The target is an Actinomycetes protein described as the cytotoxic translational repressor of a toxin-antitoxin stability system. Its sequence is: MKYPPATRVDHEKFCLTEQWTRRKTSTGKTGTQHHNYELGLPDGRVLLTRISHPINREDYGVALWNHILRGQLEVTNEDFWNCVKSKILPDRGFAQKDVANAIPSDVVNILVNKFHVAEQEVRRITAIEAVTLMSNLFAEEISKRTDNSGQ

The site spans strands, loops and several helices, mixing basic side chains with hydrophobic patches. A 93-residue minibinder meets it mainly through its second, third and fourth helices, and starts as: SKYKKLVEEFFEFIENEDDMYKKIEAYYDLLDKIKDDEKLSKGLEPFFYDYEALFNDVEDLKYYYGADPETVKYADSVAQAYMKLGKKELLAL

Modelled complex:
Amino acid sequence: MKYPPATRVDHEKFCLTEQWTRRKTSTGKTGTQHHNYELGLPDGRVLLTRISHPINREDYGVALWNHILRGQLEVTNEDFWNCVKSKILPDRGFAQKDVANAIPSDVVNILVNKFHVAEQEVRRITAIEAVTLMSNLFAEEISKRTDNSGQ
Amino acid sequence: SKYKKLVEEFFEFIENEDDMYKKIEAYYDLLDKIKDDEKLSKGLEPFFYDYEALFNDVEDLKYYYGADPETVKYADSVAQAYMKLGKKELLAL
Repeated sequence: MKYPPATRVDHEKFCLTEQWTRRKTSTGKTGTQHHNYELGLPDGRVLLTRISHPINREDYGVALWNHILRGQLEVTNEDFWNCVKSKILPDRGFAQKDVANAIPSDVVNILVNKFHVAEQEVRRITAIEAVTLMSNLFAEEISKRTDNSGQ
Repeated sequence: SKYKKLVEEFFEFIENEDDMYKKIEAYYDLLDKIKDDEKLSKGLEPFFYDYEALFNDVEDLKYYYGADPETVKYADSVAQAYMKLGKKELLAL
């Protein structure tokens, strides 16, 4: 196997090296139980990744690690390890763009691709408004599918 | 489906587990076991994508966006309802 799964320590090192921002809770509650990081992308999405305590040197399993790479970090194994071991920052191929709304990448994907909300509408609402819209759309979807599945 | 018990066990696990990463591990374990059932696999994958997003949204509302409690409660109720619907639909395959 060319690339091992990362440990939690490697995961955090990647975030710190690429200068992800540690997410802060909104209320000033006592410290979080997780290290949560965010990275704003030039296309206006925010990547989110979470590292559960304890941050230790056990590796992730292969399936979970590939899920994190693909779904949270949006980098290849090669880009990840070049960053961790050699401080070569990943290039995701974006043109520079104003990052305005900080809406999570998965929320944008669902609104635009599953529910066909126009990208322009998503870009002009807040993260709370986007999540609320997503909840409303799922509530409608659940109602429709519950009626059809009531056999 | 011949995988009904595995699907039931999966849902019992995720209903009682708070750690999303443990849920993700269980999801991939299930996918591997059911991989010869194309309909079940194609049902499970989009369900789990939406499930993960909905539950992460509840966490974000509560801890990172500072949403009022009624907003958090509503999003949680929708996430829970979606899980129940997905369970019913996948068990019917």

All structures and effects on binding here come from a model's predictions, not from measurement. Each trial alters the working design, the best binder so far. Substituted residues always belong to the binder.

How does glutamine in place of Glu52, with arginine in place of Lys88, alter the way the binder recognises the target? Glu52, in the third helix, hydrogen-bonds to target His67; Lys88, in the fourth, grazes target Ser149.

Predicted recognition improves, and both substitutions are carried forward. Gln52 keeps the hydrogen bond, while Arg88 gains one to the backbone of target Arg145. Arginine's longer reach may help, though neither change is tested alone.

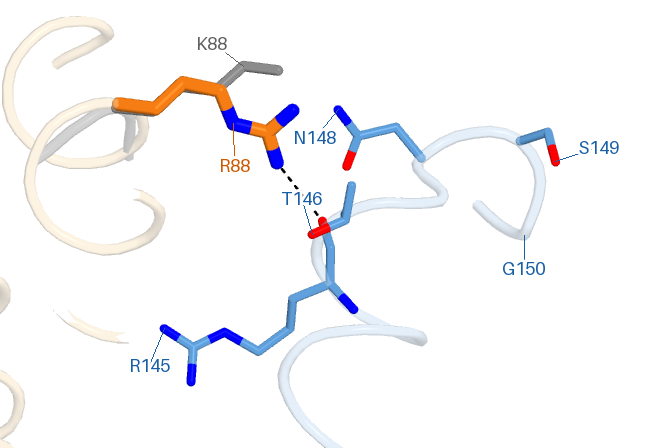
Arginine (orange) in place of Lys88 (gray), with target residues including Arg145 and Ser149 in blue. Only one of the repeated predictions is pictured each time, with dashes for its possible hydrogen bonds; the text counts only contacts that most of the models share.

Would you expect glutamine in place of Ile24, serine in place of Gln52 and tryptophan in place of Asp60 to help engagement? Ile24, in the second helix, rests against target Leu64 and His67, Gln52 bonds to that histidine, and Asp60 forms a salt bridge with target Arg23.

No, they should hinder it. Gln24 keeps the same neighbours, but Ser52 loses contact, and binder Tyr28 also loses its bond to target His67. Trp60 trades the salt bridge for packing against target Leu48, which probably cannot repay the lost polar interactions.

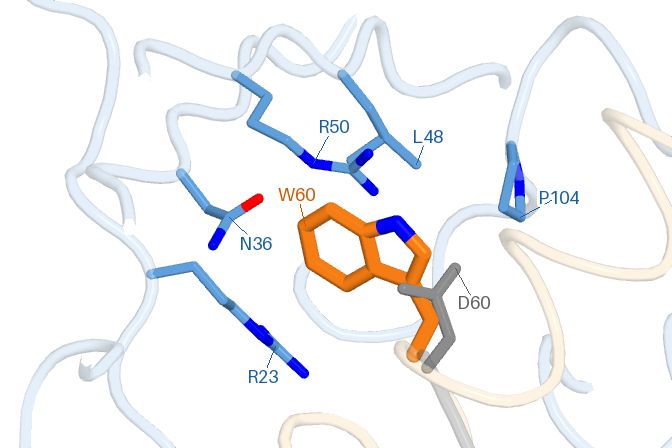
Tryptophan in place of Asp60, with target Arg23, Leu48 and Arg50.

Does arginine in place of both Ile24 and Leu54 bring stronger binding than the working design's? Ile24 touches target Leu64 and His67; Leu54, in the third helix, lies against target Met134 and Phe138.

No, predicted binding weakens greatly, and the binder cannot be placed reliably. Both changes put charge against largely hydrophobic surfaces, a plausible cause.

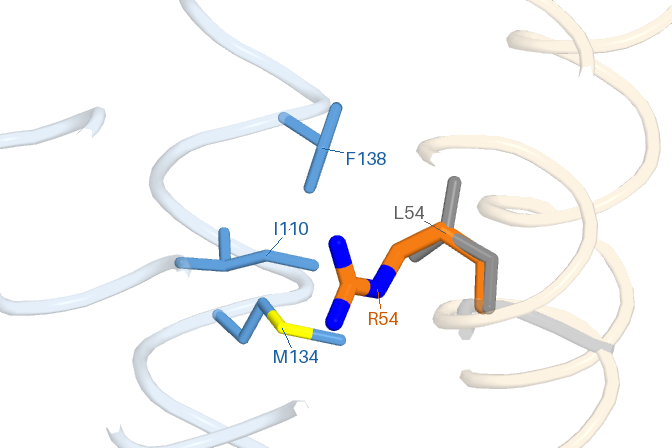
Arginine in place of Leu54, laid onto the earlier pose, with target Ile110, Met134 and Phe138.

Can you tell me what isoleucine in place of Leu61, arginine in place of Lys62 and methionine in place of Tyr63 do to affinity? Near the third helix's end, Leu61 contacts target Ile128 and Val131, Lys62 brushes target Ser26, and Tyr63 bonds to that serine backbone to backbone.

They lower predicted affinity sharply. Ile61 retains only target Val131, Arg62 has no lasting partner, and Met63 touches the serine without the bond. Binder Asp60 loses its salt bridge and binder Tyr64 leaves target Lys24 and Thr25, suggesting that this whole stretch sits less snugly.

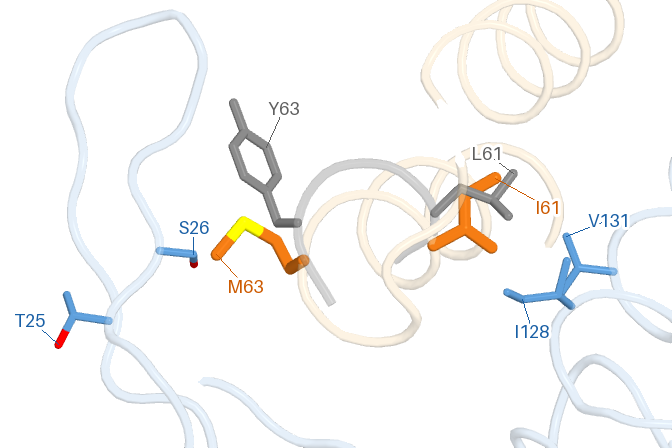
Methionine in place of Tyr63 and isoleucine in place of Leu61, with target Ser26, Ile128 and Val131.

May I ask whether a variant with glutamine in place of Asp19, methionine in place of Asp50 and serine in place of Gly66 should keep, gain or lose binding? Loop residues Asp19 and Gly66 skim target His34 and Ser26 respectively. Asp50 forms a salt bridge with target Lys114 and touches target Phe138.

It is likely to lose much of its binding, and no dependable pose emerges. Removing the charge pair is a reasonable suspect, though the loop changes may contribute.

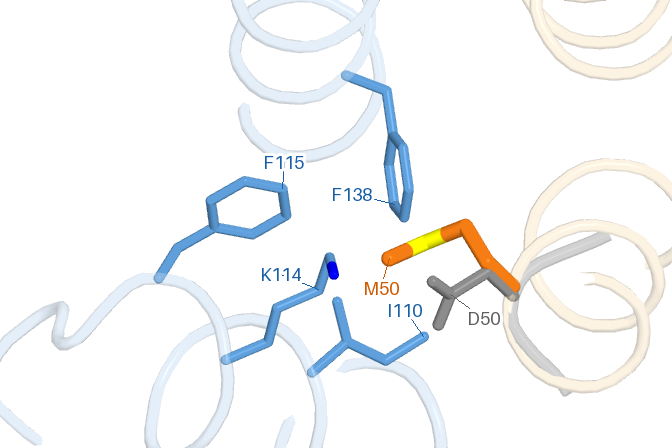
Methionine in place of Asp50, laid onto the earlier pose, with target Lys114 and Phe138.

How does histidine in place of Asp19, with tyrosine in place of Leu54, look for binding? Asp19 just reaches target His34, and Leu54 sits against target Met134 and Phe138.

Very poor: modelled binding deteriorates steeply, leaving the pose uncertain. Tyrosine may fit the hydrophobic patch less well than leucine, but its effect cannot be separated from the histidine's.

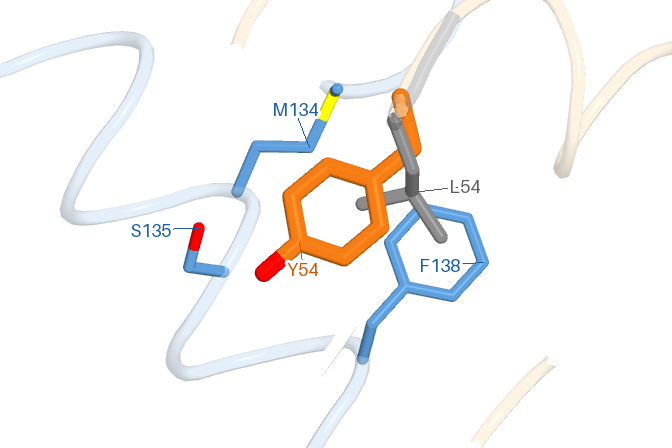
Tyrosine in place of Leu54, laid onto the earlier pose, with target Met134, Ser135 and Phe138.

How do aspartate in place of Tyr21, proline in place of Glu38 and alanine in place of Gly43 alter recognition? Tyr21, in the second helix, nestles among target Tyr60, Leu64 and Ile68, hydrogen-bonding to the target's Gln72 and Arg50 backbone. The other two make no regular contact.

Predicted recognition is about unchanged, and the working design stays. Asp21 bonds to target Ser52 and touches target Leu64, while Pro38 and Ala43 remain off the interface. Binder Asp60 takes over from binder Glu59 in pairing with target Arg50. The new polar contacts may offset the lost ring.

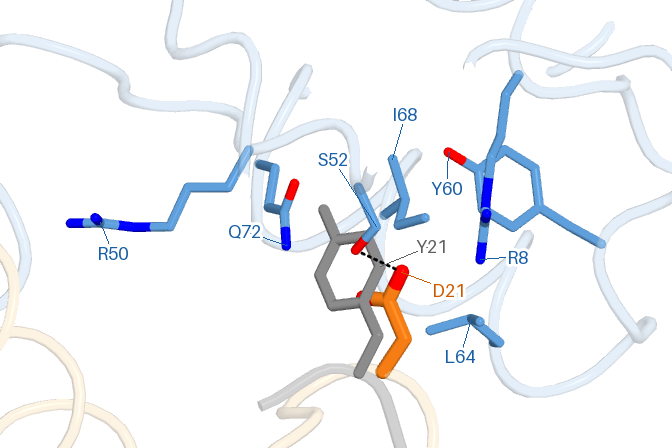
Aspartate in place of Tyr21, with target Arg50, Ser52, Leu64 and Gln72.

Would you expect threonine in place of Asp50, arginine in place of Tyr65 and glycine in place of Ala75 to help engagement? Asp50 pairs with target Lys114, loop residue Tyr65 covers target Ala127 and Ile128, and Ala75 grazes target Ser135.

No, they should hinder it severely, and the model finds no convincing arrangement. A lost salt bridge, charge beside a hydrophobic patch and a helix-loosening glycine could each contribute.

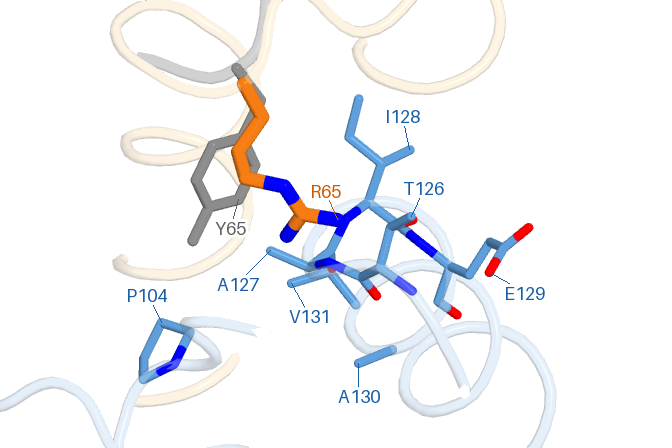
Arginine in place of Tyr65, laid onto the earlier pose, with target Ala127 and Ile128.

Do aspartate in place of Glu59, threonine in place of Ala75 and tyrosine in place of Ala81 bring stronger binding? Glu59 forms a salt bridge with target Arg50. In the fourth helix, Ala75 skims target Ser135 and Ala81 meets target Ile142.

No, computed binding weakens greatly. Thr75 gains a hydrogen bond to the serine and Tyr81 still meets the isoleucine, but Asp59 scarcely reaches the arginine, and binder Tyr64 leaves target Thr25. The shorter acid or the added bulk may be responsible.

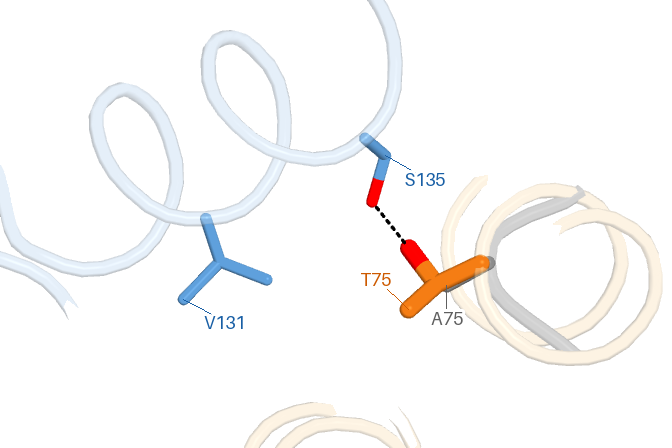
Threonine in place of Ala75, with target Val131 and Ser135.

What do glycine in place of Asp57, phenylalanine in place of Leu61 and glutamate in place of Ala81 do to affinity? Asp57 touches target Val131, Leu61 target Ile128 and Val131, and Ala81 target Ile142.

They lower predicted affinity. Phe61 adds contact with target Ala127, but Gly57 and Glu81 make only glancing contacts. Among other shifts, binder Tyr49 leaves target Asn109 and Ile110. A flexible glycine and a larger ring may reseat the third helix unfavorably.

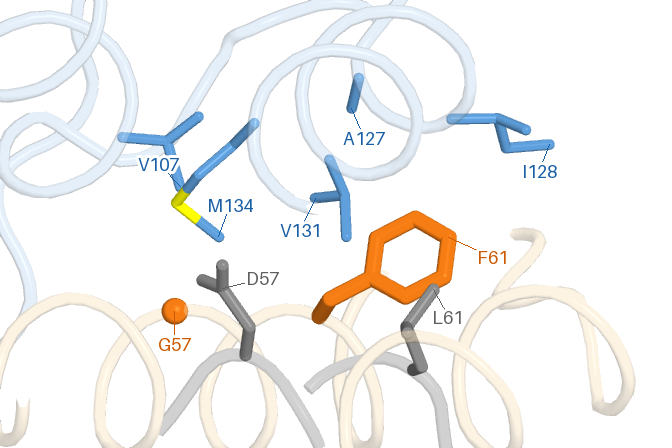
Phenylalanine in place of Leu61 and glycine in place of Asp57, with target Val107, Ala127, Ile128 and Val131.

Could you say whether leucine in place of Ile24, lysine in place of Leu54 and asparagine in place of Tyr65 should keep, gain or lose binding? The original residues cover, respectively, the target's Leu64 and His67, its Met134 and Phe138, and its Ala127 and Ile128.

A large loss is predicted, with no trustworthy pose. The leucine is conservative, so polar side chains facing the other two hydrophobic patches seem the likelier cause.

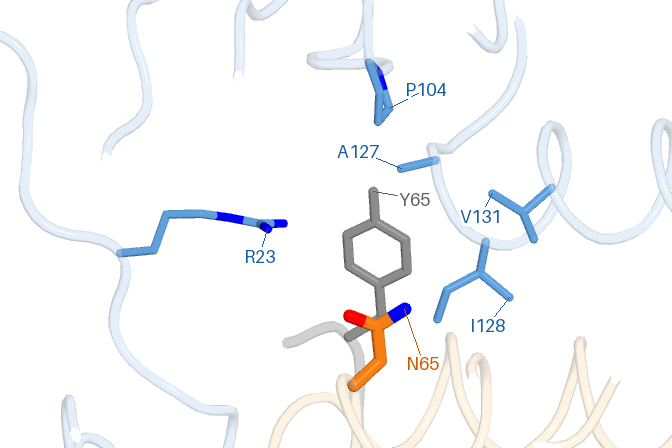
Asparagine in place of Tyr65, laid onto the earlier pose, with target Ala127, Ile128 and Val131.

How does glycine in place of Leu54, with proline in place of Arg88, look for binding? Leu54 contacts target Met134 and Phe138, and Arg88 bonds to the backbone of target Arg145.

Very poor: expected binding falls sharply, and the binder's position is unresolved. Glycine removes the hydrophobic side chain, proline cannot donate the bond, and both tend to destabilise helices.

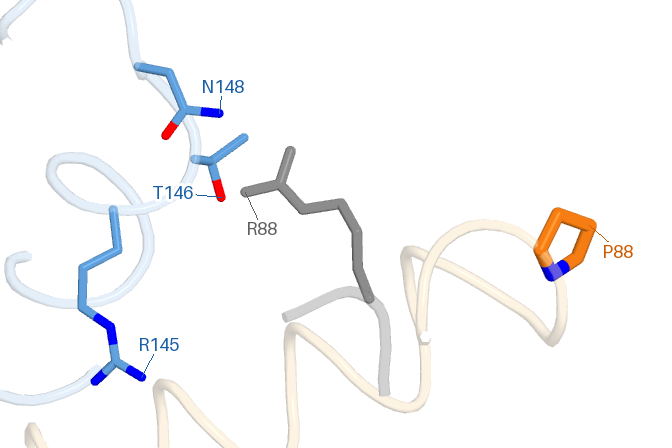
Proline in place of Arg88, laid onto the earlier pose, with target Arg145, Thr146 and Asn148.

How does tyrosine in place of Leu54, with serine in place of Arg88, alter recognition? Again, the leucine faces target Met134 and Phe138, and the arginine bonds to target Arg145.

Predicted recognition worsens. Tyr54 keeps both neighbours and hydrogen-bonds to target Ser135, but Ser88 loses contact and binder Gln52 loses its bond to target His67. Accommodating the larger ring may disturb the helix around it.

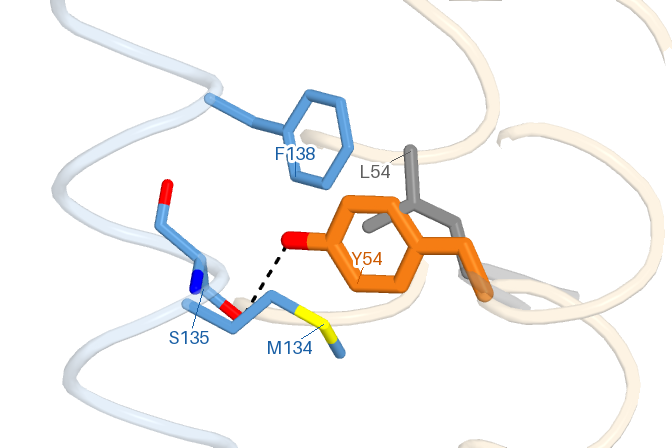
Tyrosine in place of Leu54, with target Met134, Ser135 and Phe138.

Would you expect glutamate in place of Pro46, serine in place of Asp57 and lysine in place of Arg88 to help engagement? Pro46 has no steady partner, Asp57 touches target Val131, and Arg88 bonds to target Arg145.

Yes, they should help, and all three enter the working design. Glu46 stays off the interface, Ser57 keeps the valine contact, Lys88 merely brushes target Ser149, and binder Ala53 now meets target Asp106. Removing an acid near that aspartate may ease repulsion, and replacing proline may steady the third helix.

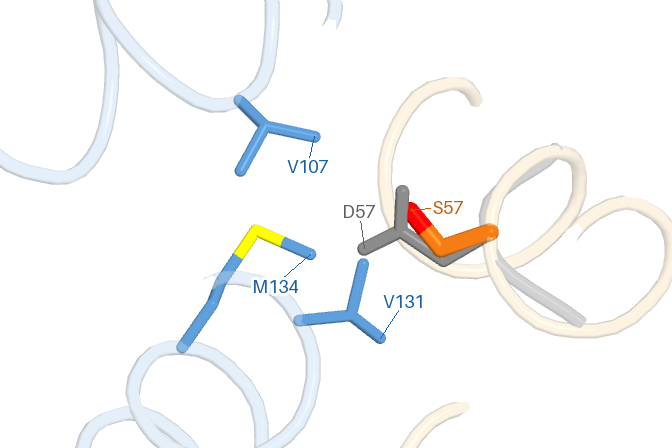
Serine in place of Asp57, with target Val107, Val131 and Met134.

Do glutamate in place of Gln52, asparagine in place of Asp60 and aspartate in place of Gly66 bring stronger binding? Gln52 bonds to target His67, Asp60 pairs with target Arg23, and Gly66 grazes target Ser26.

Yes, stronger binding is predicted, and all three are kept. Glu52 both bonds to and presses against the histidine, Asn60 holds the arginine through a hydrogen bond, and Asp66 settles against the serine. The closer contacts may explain the gain, which cannot be assigned to one substitution.

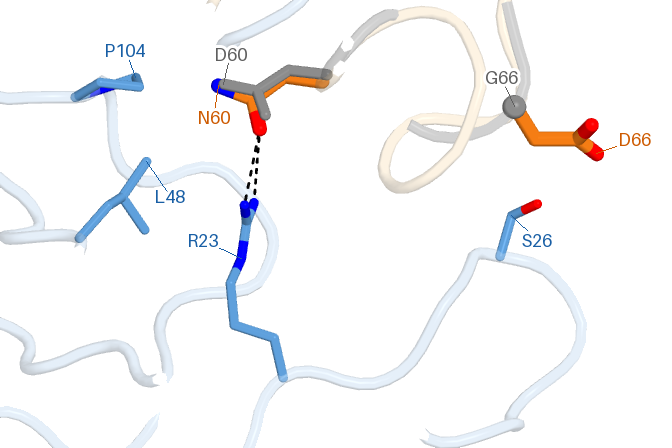
Asparagine in place of Asp60 and aspartate in place of Gly66, with target Arg23 and Ser26.

Can you tell me what methionine in place of Tyr21, leucine in place of Tyr28 and glycine in place of Asp66 do to affinity? Tyr21 bonds to target Arg50 and Gln72 amid hydrophobic neighbours, Tyr28 touches target Ala63 and bonds to target His67, and Asp66 meets target Ser26.

They lower computed affinity. Met21 touches target Arg50 and Ile68, and Leu28 target Ala63, Leu64 and His67, but neither keeps the tyrosine's hydrogen bonds. Gly66 loses contact. New bonds from binder Asp19 and Asn56 apparently do not compensate.

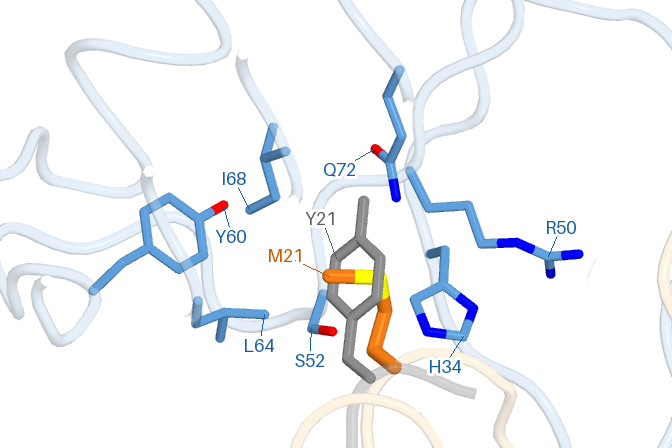
Methionine in place of Tyr21, with target Arg50, Ile68 and Gln72.

May I ask whether aspartate in place of Tyr21, isoleucine in place of Tyr64 and glycine in place of Asp66 should keep, gain or lose binding? Tyr21 bonds to target Arg50 and Gln72, Tyr64 lies along target Arg23, Lys24 and Thr25, and Asp66 meets target Ser26.

A large loss is likely. Asp21 pairs with target Arg50, which binder Glu59 releases, and bonds to target Ser52. Ile64 retains only target Arg23, and Gly66 hardly reaches target Ser26. Since Asp21 is tolerated in an earlier combination, the weaker hold on this target loop seems the better explanation.

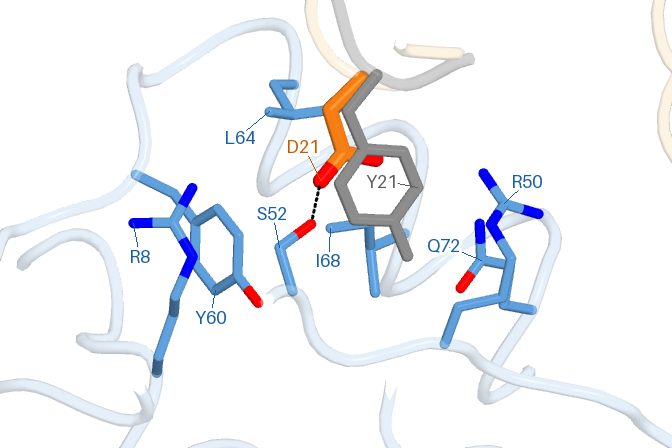
Aspartate in place of Tyr21, with target Arg50, Ser52 and Leu64.

The best design has glutamate in place of Pro46, serine in place of Asp57, asparagine in place of Asp60 and aspartate in place of Gly66, with positions 52 and 88 back at their starting residues. Its interface is confidently modelled, and its predicted binding is far better than the start's. Its sequence is: SKYKKLVEEFFEFIENEDDMYKKIEAYYDLLDKIKDDEKLSKGLEEFFYDYEALFNSVENLKYYYDADPETVKYADSVAQAYMKLGKKELLAL

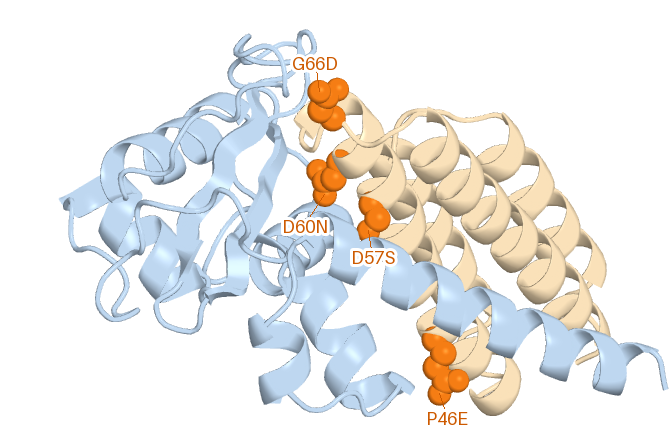
The final complex, with the target pale blue, the binder pale orange and side chains that differ from the start as orange spheres.

What, then, does this target want from a binder? Although every trial combines substitutions, the predictions favor hydrophobic cover for its helices: leucine at 54 against target Phe138, with leucine at 61 and tyrosine at 65 around target Ile128. They favor acids at 50 and 59 for target Lys114 and Arg50, and binder Ile24, Tyr28 and Glu52 around target His67. Binder Asn60, Tyr63, Tyr64 and Asp66 suit the target loop from Arg23 to Ser26, and a small neutral serine suits position 57. Tyrosine at 21 makes broad contact but appears replaceable in some settings. The predictions disfavor combinations that replace binder Leu54, put charge on the hydrophobic patches, loosen the hold on the loop, or bring glycine or proline into helical positions facing the target.